# Refining a minibinder against a response regulator

The target is a response regulator transcription factor from Gammaproteobacteria.

Target sequence: MSDVLIVEDDLQLREMLCYFLRNVEGYSVDCLSSGEGATEIIMDRAPQLVLLDIQLPHTSGLSVLENLRQQGSTIPVIIMTANDNEITETNALTIGANDYITKPVRTNALRERIRKVLEQKPSIHSRV

Starting binder: DSSSALALLSQLSPEELRQVIEFVLDVLFEFFPTGNRSEEAFEEFFEEAFEEYVKEGLLEIPQLDEDELKALLKFLAFEAFRKFLEKSQ

Every structure and outcome here comes from prediction, and no binding was measured.

## Helices 2 and 4 of the binder

The first candidate makes two substitutions in the starting binder, our initial reference: Glu22→Trp and Phe84→Pro. Glu22, in helix 2, touches the target's Phe20 and Thr107 and forms a salt bridge with its Arg111. Phe84, in helix 4, rests on target Glu15, Met16 and Tyr19.

This variant is predicted to bind far less tightly than the reference, and no reliable complex emerges. Proline lacks a backbone amide hydrogen and may disrupt helix 4, so the result says little about tryptophan.

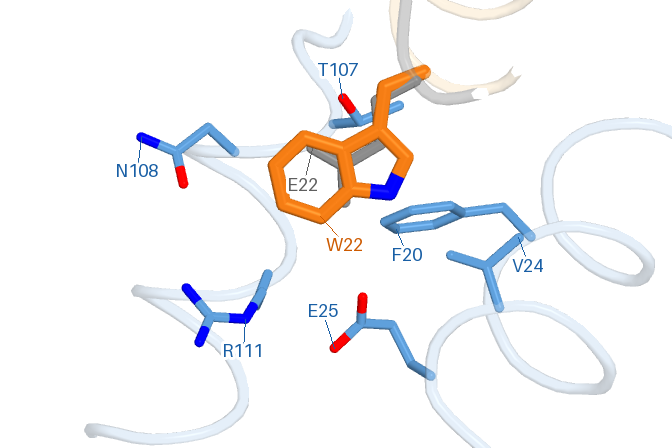
Glu22→Trp near target Phe20, Thr107 and Arg111, with the old side chain gray, the new one orange and target residues blue. In every panel, a dashed line is a polar contact in that particular model; a bond that most other predictions lack is treated as absent in the text.

Next come Glu22→Ala and Lys87→Ala. Each removes a salt bridge, Glu22's with target Arg111 and Lys87's, from helix 4, with target Glu15.

With both in place, the modelled binder underperforms the reference. Ala22 only grazes target Thr107, and Ala87 only grazes target Leu11. Alanine probably offers too little to replace the lost packing and charge pairing.

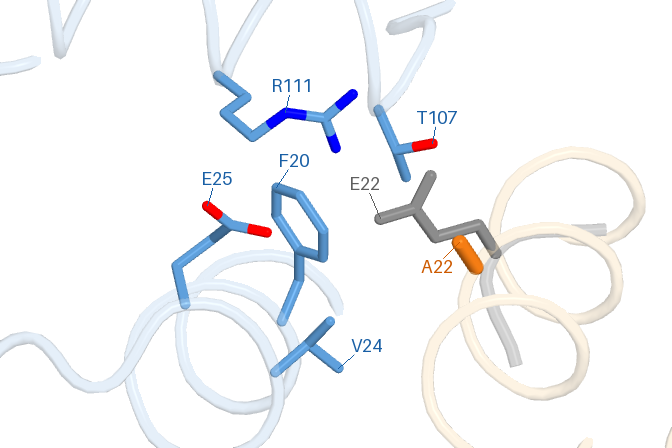
Glu22→Ala near target Phe20, Thr107 and Arg111.

Asp26→Asn and Phe29→His alter the middle of helix 2. Asp26 hydrogen-bonds to the backbone and side chain of target Thr107 and pairs with target Arg106. Phe29 sits in a largely hydrophobic pocket formed by the target's Leu13, Met16, Leu17, Val105 and Thr107.

The variant is expected to lose much of its affinity, and its placement is uncertain. A polar ring may suit the pocket poorly, and an amide may accept hydrogen bonds less well than a carboxylate.

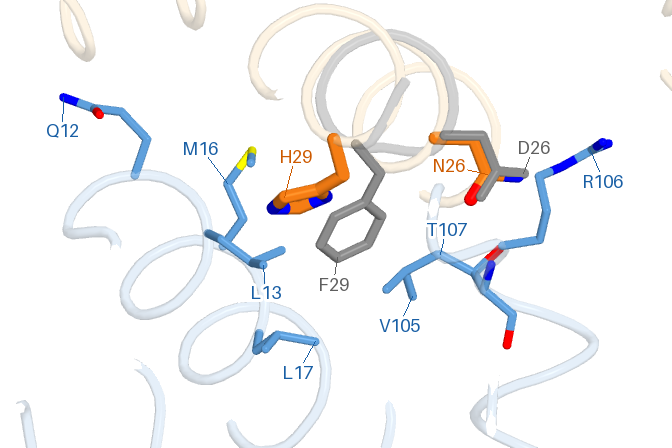
Phe29→His and Asp26→Asn, overlaid on the earlier pose, near target Leu13, Met16 and Thr107.

Leu25→Phe and Phe32→Tyr enlarge two helix 2 residues. Leu25 lies against the target's Tyr19, Phe20 and Thr107, and Phe32 against its Gln12 and Met16.

In the model, the pair appears to boost binding, and this candidate becomes the reference. Phe25 covers target Met16, Tyr19 and Phe20, a plausible home for an aromatic ring. Tyr32 keeps the old contacts, reaches target Leu13 and hydrogen-bonds to target Asp10. Either substitution could supply the gain. Meanwhile, binder Glu30 takes over from Asp26 in pairing with target Arg106, and binder Arg37 gains a hydrogen bond to target Gln12.

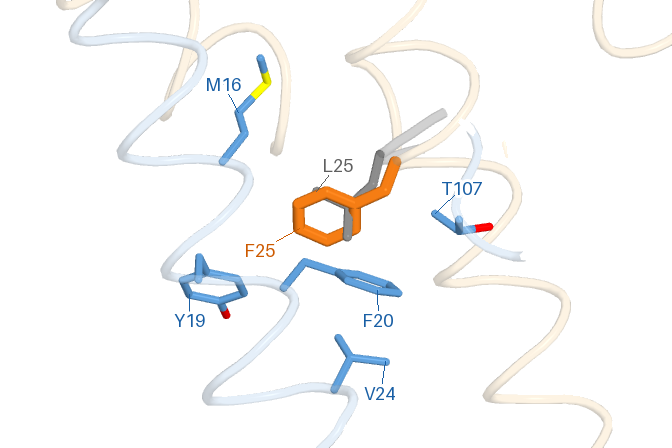
Leu25→Phe near target Met16, Tyr19 and Phe20.

Glu22→Arg reverses the charge facing target Arg111, while Phe25→Asp replaces the ring lying on target Met16, Tyr19 and Phe20.

Predicted binding is far weaker than the reference's, with no dependable pose. Arginine may repel target Arg111, and burying aspartate against a hydrophobic surface is usually costly.

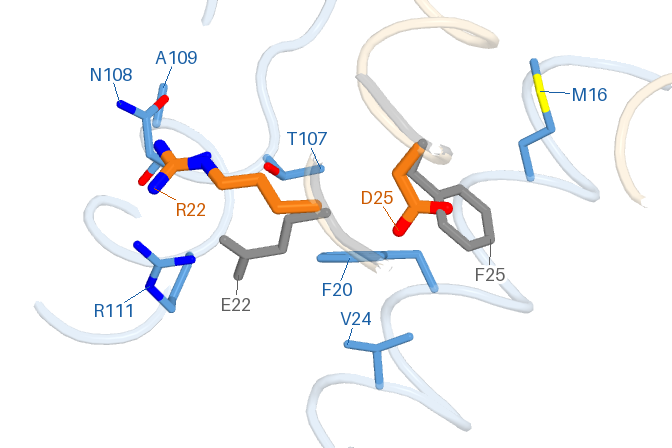
Glu22→Arg and Phe25→Asp, overlaid on the earlier pose, near target Met16, Phe20 and Arg111.

## Around the target's Gln12, Met16 and Thr107

The following candidate combines Arg37→Asp with Phe84→Tyr. Arg37 reaches from a binder loop to target Gln12, and Phe84 covers target Glu15, Met16 and Tyr19.

So modified, the binder falls short of the reference in the prediction. Tyr84 keeps the same partners, but Asp37 makes no lasting contact. Binder Lys83 also leaves target Tyr19, and binder Ser88 leaves target Gln12. The cost may lie in the lost hydrogen bond or in a small shift of helix 4.

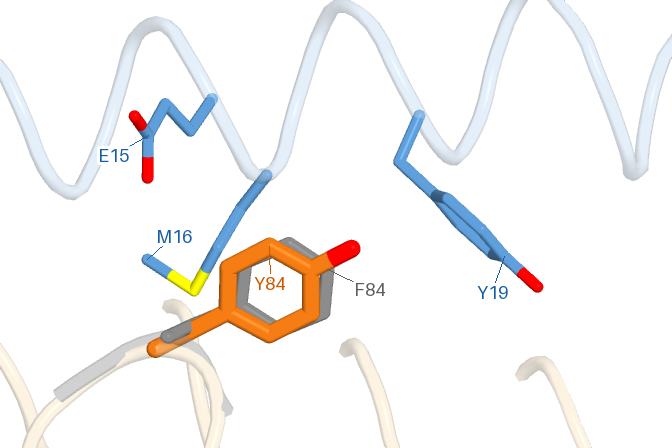
Phe84→Tyr near target Glu15, Met16 and Tyr19.

Phe29→Tyr adds a hydroxyl to the ring in the target's Leu13–Leu17–Val105 pocket. With it, Phe84→Ile replaces the ring on target Glu15, Met16 and Tyr19.

A large loss of affinity is expected. Tyr29 stays in the pocket but loses target Thr107, and Ile84 touches only target Gln12. A buried hydroxyl without a partner and reduced coverage by helix 4 are both plausible causes.

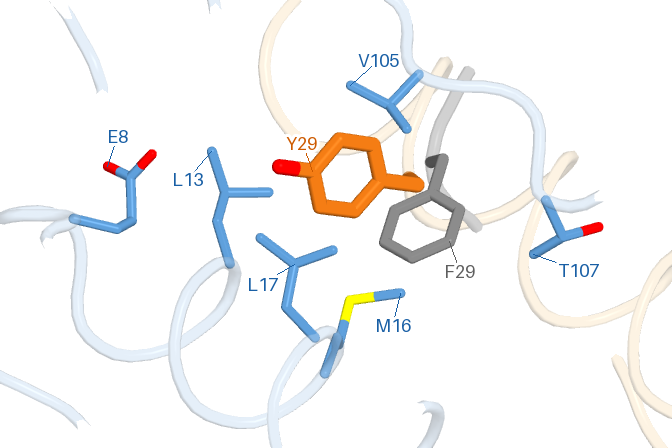
Phe29→Tyr near target Leu13, Met16, Leu17 and Val105.

Asp26→Lys is then paired with Phe29→Tyr, changing both the hydrogen-bond partner of target Thr107 and the occupant of the neighbouring pocket.

The substitutions appear to compromise computed binding severely, and the model cannot place the binder with confidence. Lysine's side chain cannot accept hydrogen bonds as aspartate's does, and it brings positive charge toward target Arg106. That may compound any cost of the tyrosine.

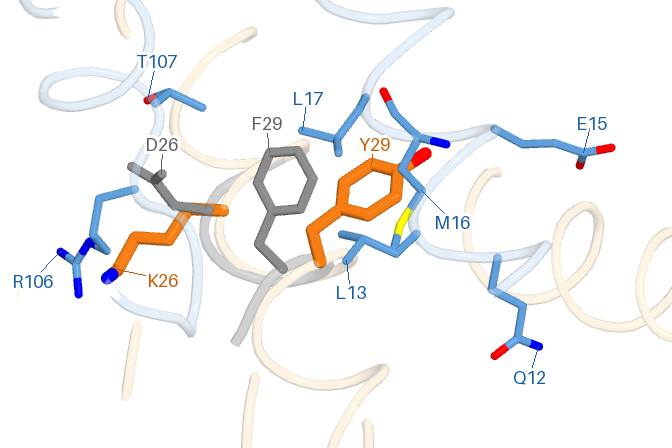
Phe29→Tyr and Asp26→Lys, overlaid on the earlier pose, near target Met16, Arg106 and Thr107.

Phe29→Met puts a flexible chain in the pocket, and Tyr32→Phe removes the hydroxyl that bonds to target Asp10.

This variant is predicted to bind less tightly than the reference. Met29 keeps the pocket contacts except target Thr107, while Phe32 lets go of target Asp10 and Leu13. Binder Leu85 also loses its hold on target Gln12 and Met16. Methionine may fill the pocket less well than a ring, though the two effects cannot be separated.

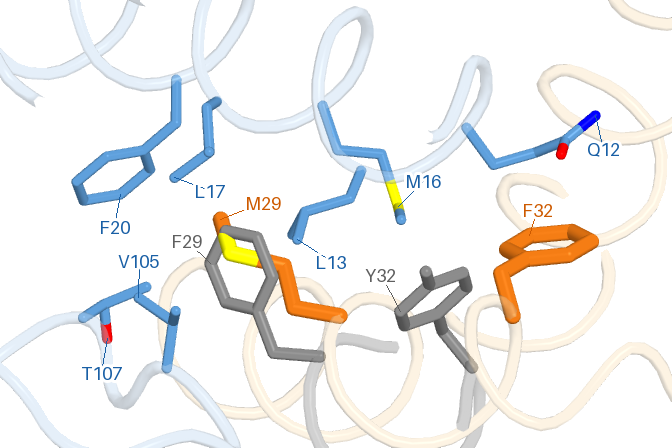
Phe29→Met and Tyr32→Phe near target Gln12, Leu13, Met16 and Val105.

Phe29→Leu shrinks the pocket residue. Its companion, Leu85→Asp, changes a helix 4 residue that leans on target Gln12 and Met16 and makes a backbone hydrogen bond to that Gln12.

With these in place, the modelled binder trails the reference. Leu29 no longer reaches target Leu13 or Thr107, and Asp85 merely brushes target Gln12. A new salt bridge from binder Arg37 to target Asp10 apparently cannot offset the thinner packing.

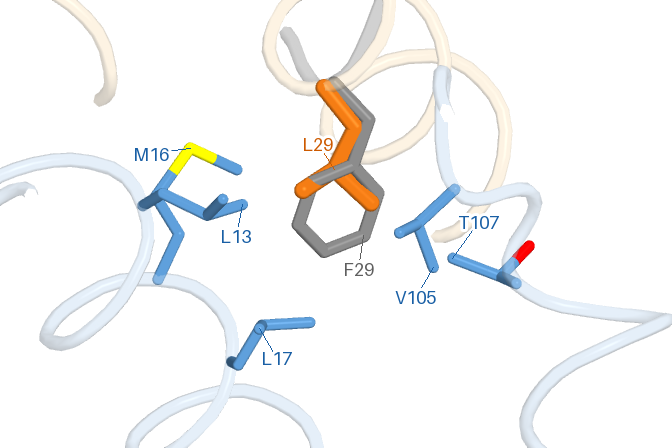
Phe29→Leu near target Leu13, Met16, Leu17 and Val105.

Phe29→Asn makes the pocket residue small and polar, while Arg37→Lys keeps the charge of the loop residue bonded to target Gln12.

The variant is expected to lose affinity sharply, and it yields no trustworthy complex. Asparagine is the likelier cause, since it would leave the pocket underfilled and bury an amide.

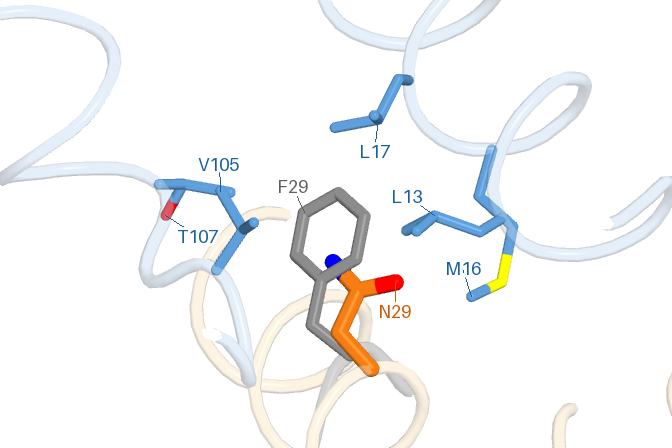
Phe29→Asn near target Leu13, Leu17 and Val105.

## Along helix 2 and across to helix 4

Glu22→Ile removes the salt bridge to target Arg111, and Tyr32→Met removes the hydrogen bond to target Asp10.

In the model, the combination appears neutral, so the reference stays. Ile22 sits against target Thr107 and Asn108, and Met32 against target Gln12 and Met16. Binder Arg37 loses its bond to target Gln12 as well. Either these polar links are dispensable, or the new packing compensates for them.

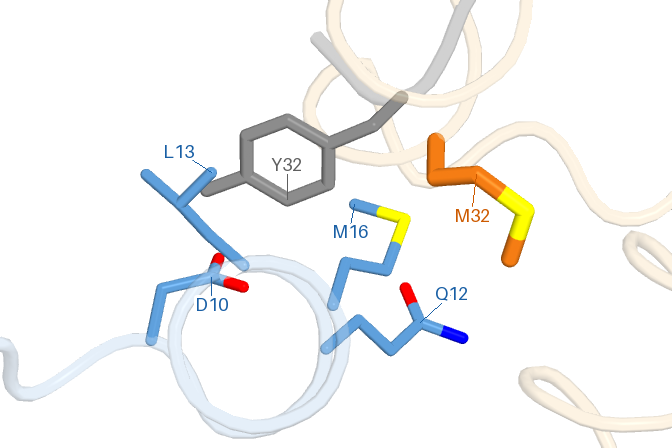
Tyr32→Met near target Asp10, Gln12, Leu13 and Met16.

Glu22→Met and Glu30→Met replace two helix 2 acids. Glu22 pairs with target Arg111 but lies close to the like-charged target Glu25. Glu30 touches target Pro104 and pairs with target Arg106.

Predicted binding is about as tight as the reference's, and neither substitution is kept. Met22 spreads across the target's Phe20, Thr107, Asn108 and Arg111, and Met30 lies along its Pro104 and Arg106. Packing, perhaps with relief of the repulsion, seems to balance the missing salt bridges.

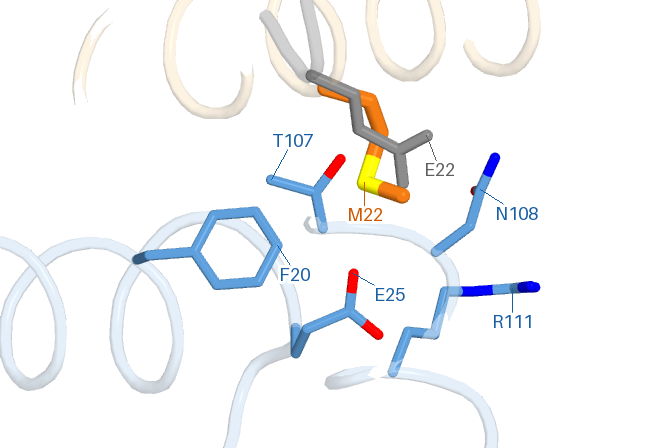
Glu22→Met near target Phe20, Thr107, Asn108 and Arg111.

Asp26→Glu lengthens the acid bonded to target Thr107, and Tyr32→Phe again removes the hydroxyl facing target Asp10.

Carrying both, the binder falls far below the reference in the prediction. Glu26 keeps the hydrogen bonds and adds a salt bridge to target Arg106. Phe32 loses target Asp10 and Leu13, and binder Leu85 disengages. The earlier Phe32 candidate shared those losses yet suffered less, so the contacts do not explain the size of this drop. The longer acid may fit only with strain.

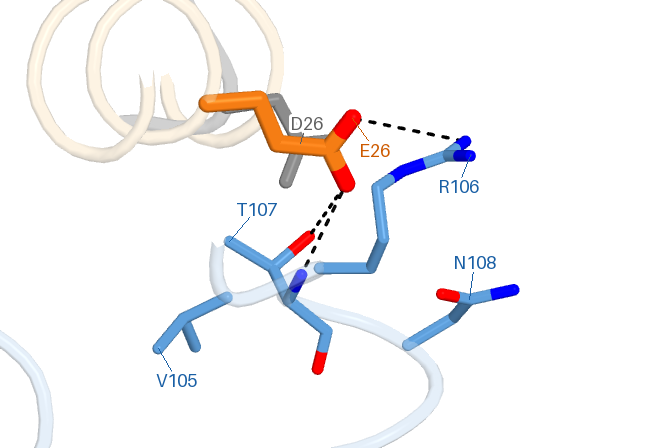
Asp26→Glu near target Arg106 and Thr107.

Phe29→Tyr returns to the pocket, now with Phe84→Leu replacing the ring on target Glu15, Met16 and Tyr19.

Affinity is expected to fall steeply. Tyr29 again loses target Thr107, and Leu84 touches target Gln12 and Met16 but not Glu15 or Tyr19. Every Tyr29 candidate has fared very poorly, which casts suspicion on the hydroxyl, although each carries a second substitution.

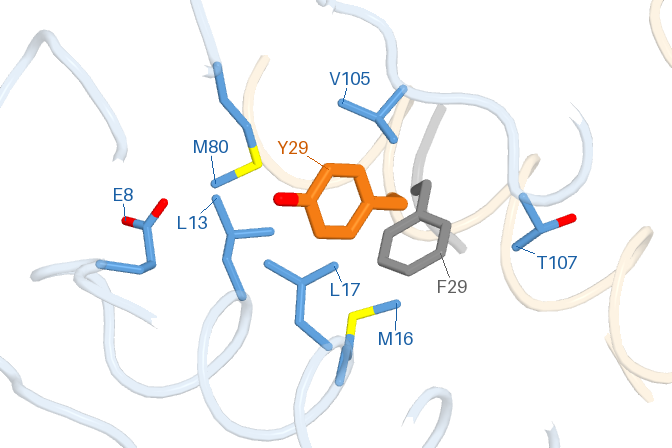
Phe29→Tyr near target Leu13, Leu17, Val105 and Thr107.

## The rim of the interface

Glu22→Tyr replaces the acid between target Arg111 and Glu25. Ser88→Asn changes a loop residue near the binder's C-terminus that touches target Gln12.

In the model, these appear to strengthen binding, and the candidate becomes the reference. Tyr22 lies across the target's Phe20, Thr107, Asn108 and Arg111 and hydrogen-bonds to its Glu25, turning a likely repulsion into an attraction. Asn88 touches target Leu11 and hydrogen-bonds to target Glu15. Both look useful, but neither is tested alone.

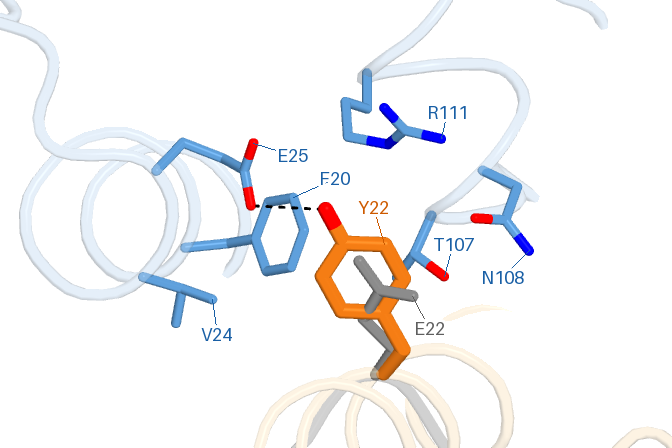
Glu22→Tyr near target Phe20, Glu25, Thr107 and Arg111.

Glu30→Arg reverses the charge paired with target Arg106, and Leu85→Ala trims the side chain on target Gln12 and Met16.

This variant is predicted to bind less tightly than the reference. Arg30 still touches target Pro104 and Arg106 but now faces a like charge. Ala85 scarcely reaches target Gln12, and binder Asn88 loses its contacts. Repulsion and looser helix 4 packing may both contribute.

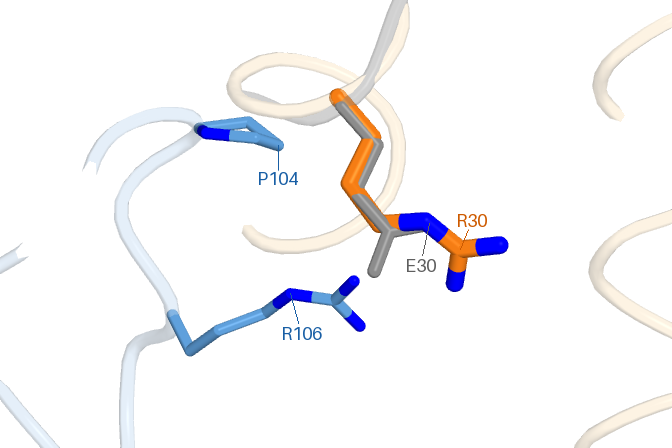
Glu30→Arg near target Pro104 and Arg106.

Pro33→Glu changes a helix 2 residue that just skims target Pro104, while Lys83→Arg changes a helix 4 residue resting on target Tyr19.

With both in place, the modelled binder roughly matches the reference, which is retained. Glu33 lies against target Lys103 and Pro104 without a salt bridge, and Arg83 stays on target Tyr19. Binder Asn88 again loses its contacts, suggesting that they are modest or offset here.

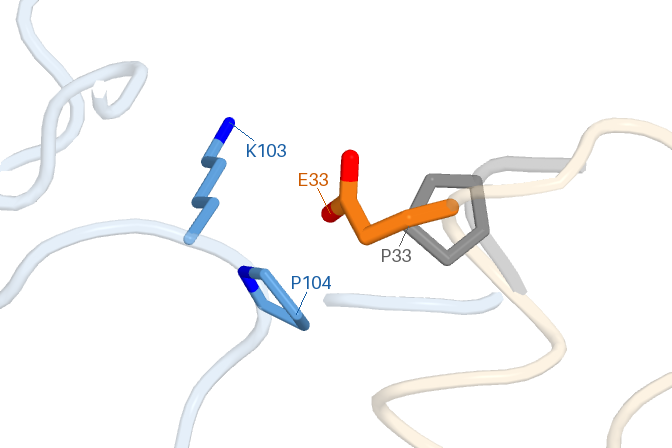
Pro33→Glu near target Lys103 and Pro104.

## What the target wants from a binder

The best design carries Glu22→Tyr, Leu25→Phe, Phe32→Tyr and Ser88→Asn. It is predicted to bind more tightly than the starting binder, with a confidently modelled interface.

Final binder: DSSSALALLSQLSPEELRQVIYFVFDVLFEFYPTGNRSEEAFEEFFEEAFEEYVKEGLLEIPQLDEDELKALLKFLAFEAFRKFLEKNQ

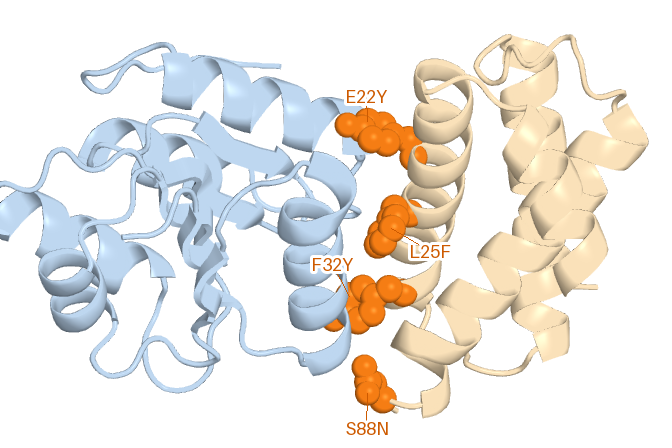
The final complex, with the target pale blue, the binder pale orange and the side chains that differ from the start as orange spheres.

Because substitutions came in pairs, preferences at single positions are inferences. The predictions favor a central anchor on binder helix 2: Phe29 in the target's hydrophobic pocket, beside a short acid, Asp26, bonded to target Thr107. Every candidate altering either scores below its reference.

Around that anchor, they favor aromatic side chains. Phe25 and Phe84 cover the target's Met16 and Tyr19 surface, while Tyr22 and Tyr32 combine packing with hydrogen bonds to target Glu25 and Asp10. Leu85 adds hydrophobic contact from helix 4. The rim seems more tolerant: position 30 accepts glutamate or methionine, and positions 33 and 83 show no clear preference.

The predictions argue against polar or smaller side chains at binder position 29, a longer or non-acidic residue at 26, charge at 25, proline or aliphatic replacements at 84, and positive charges facing the target's Arg106 and Arg111.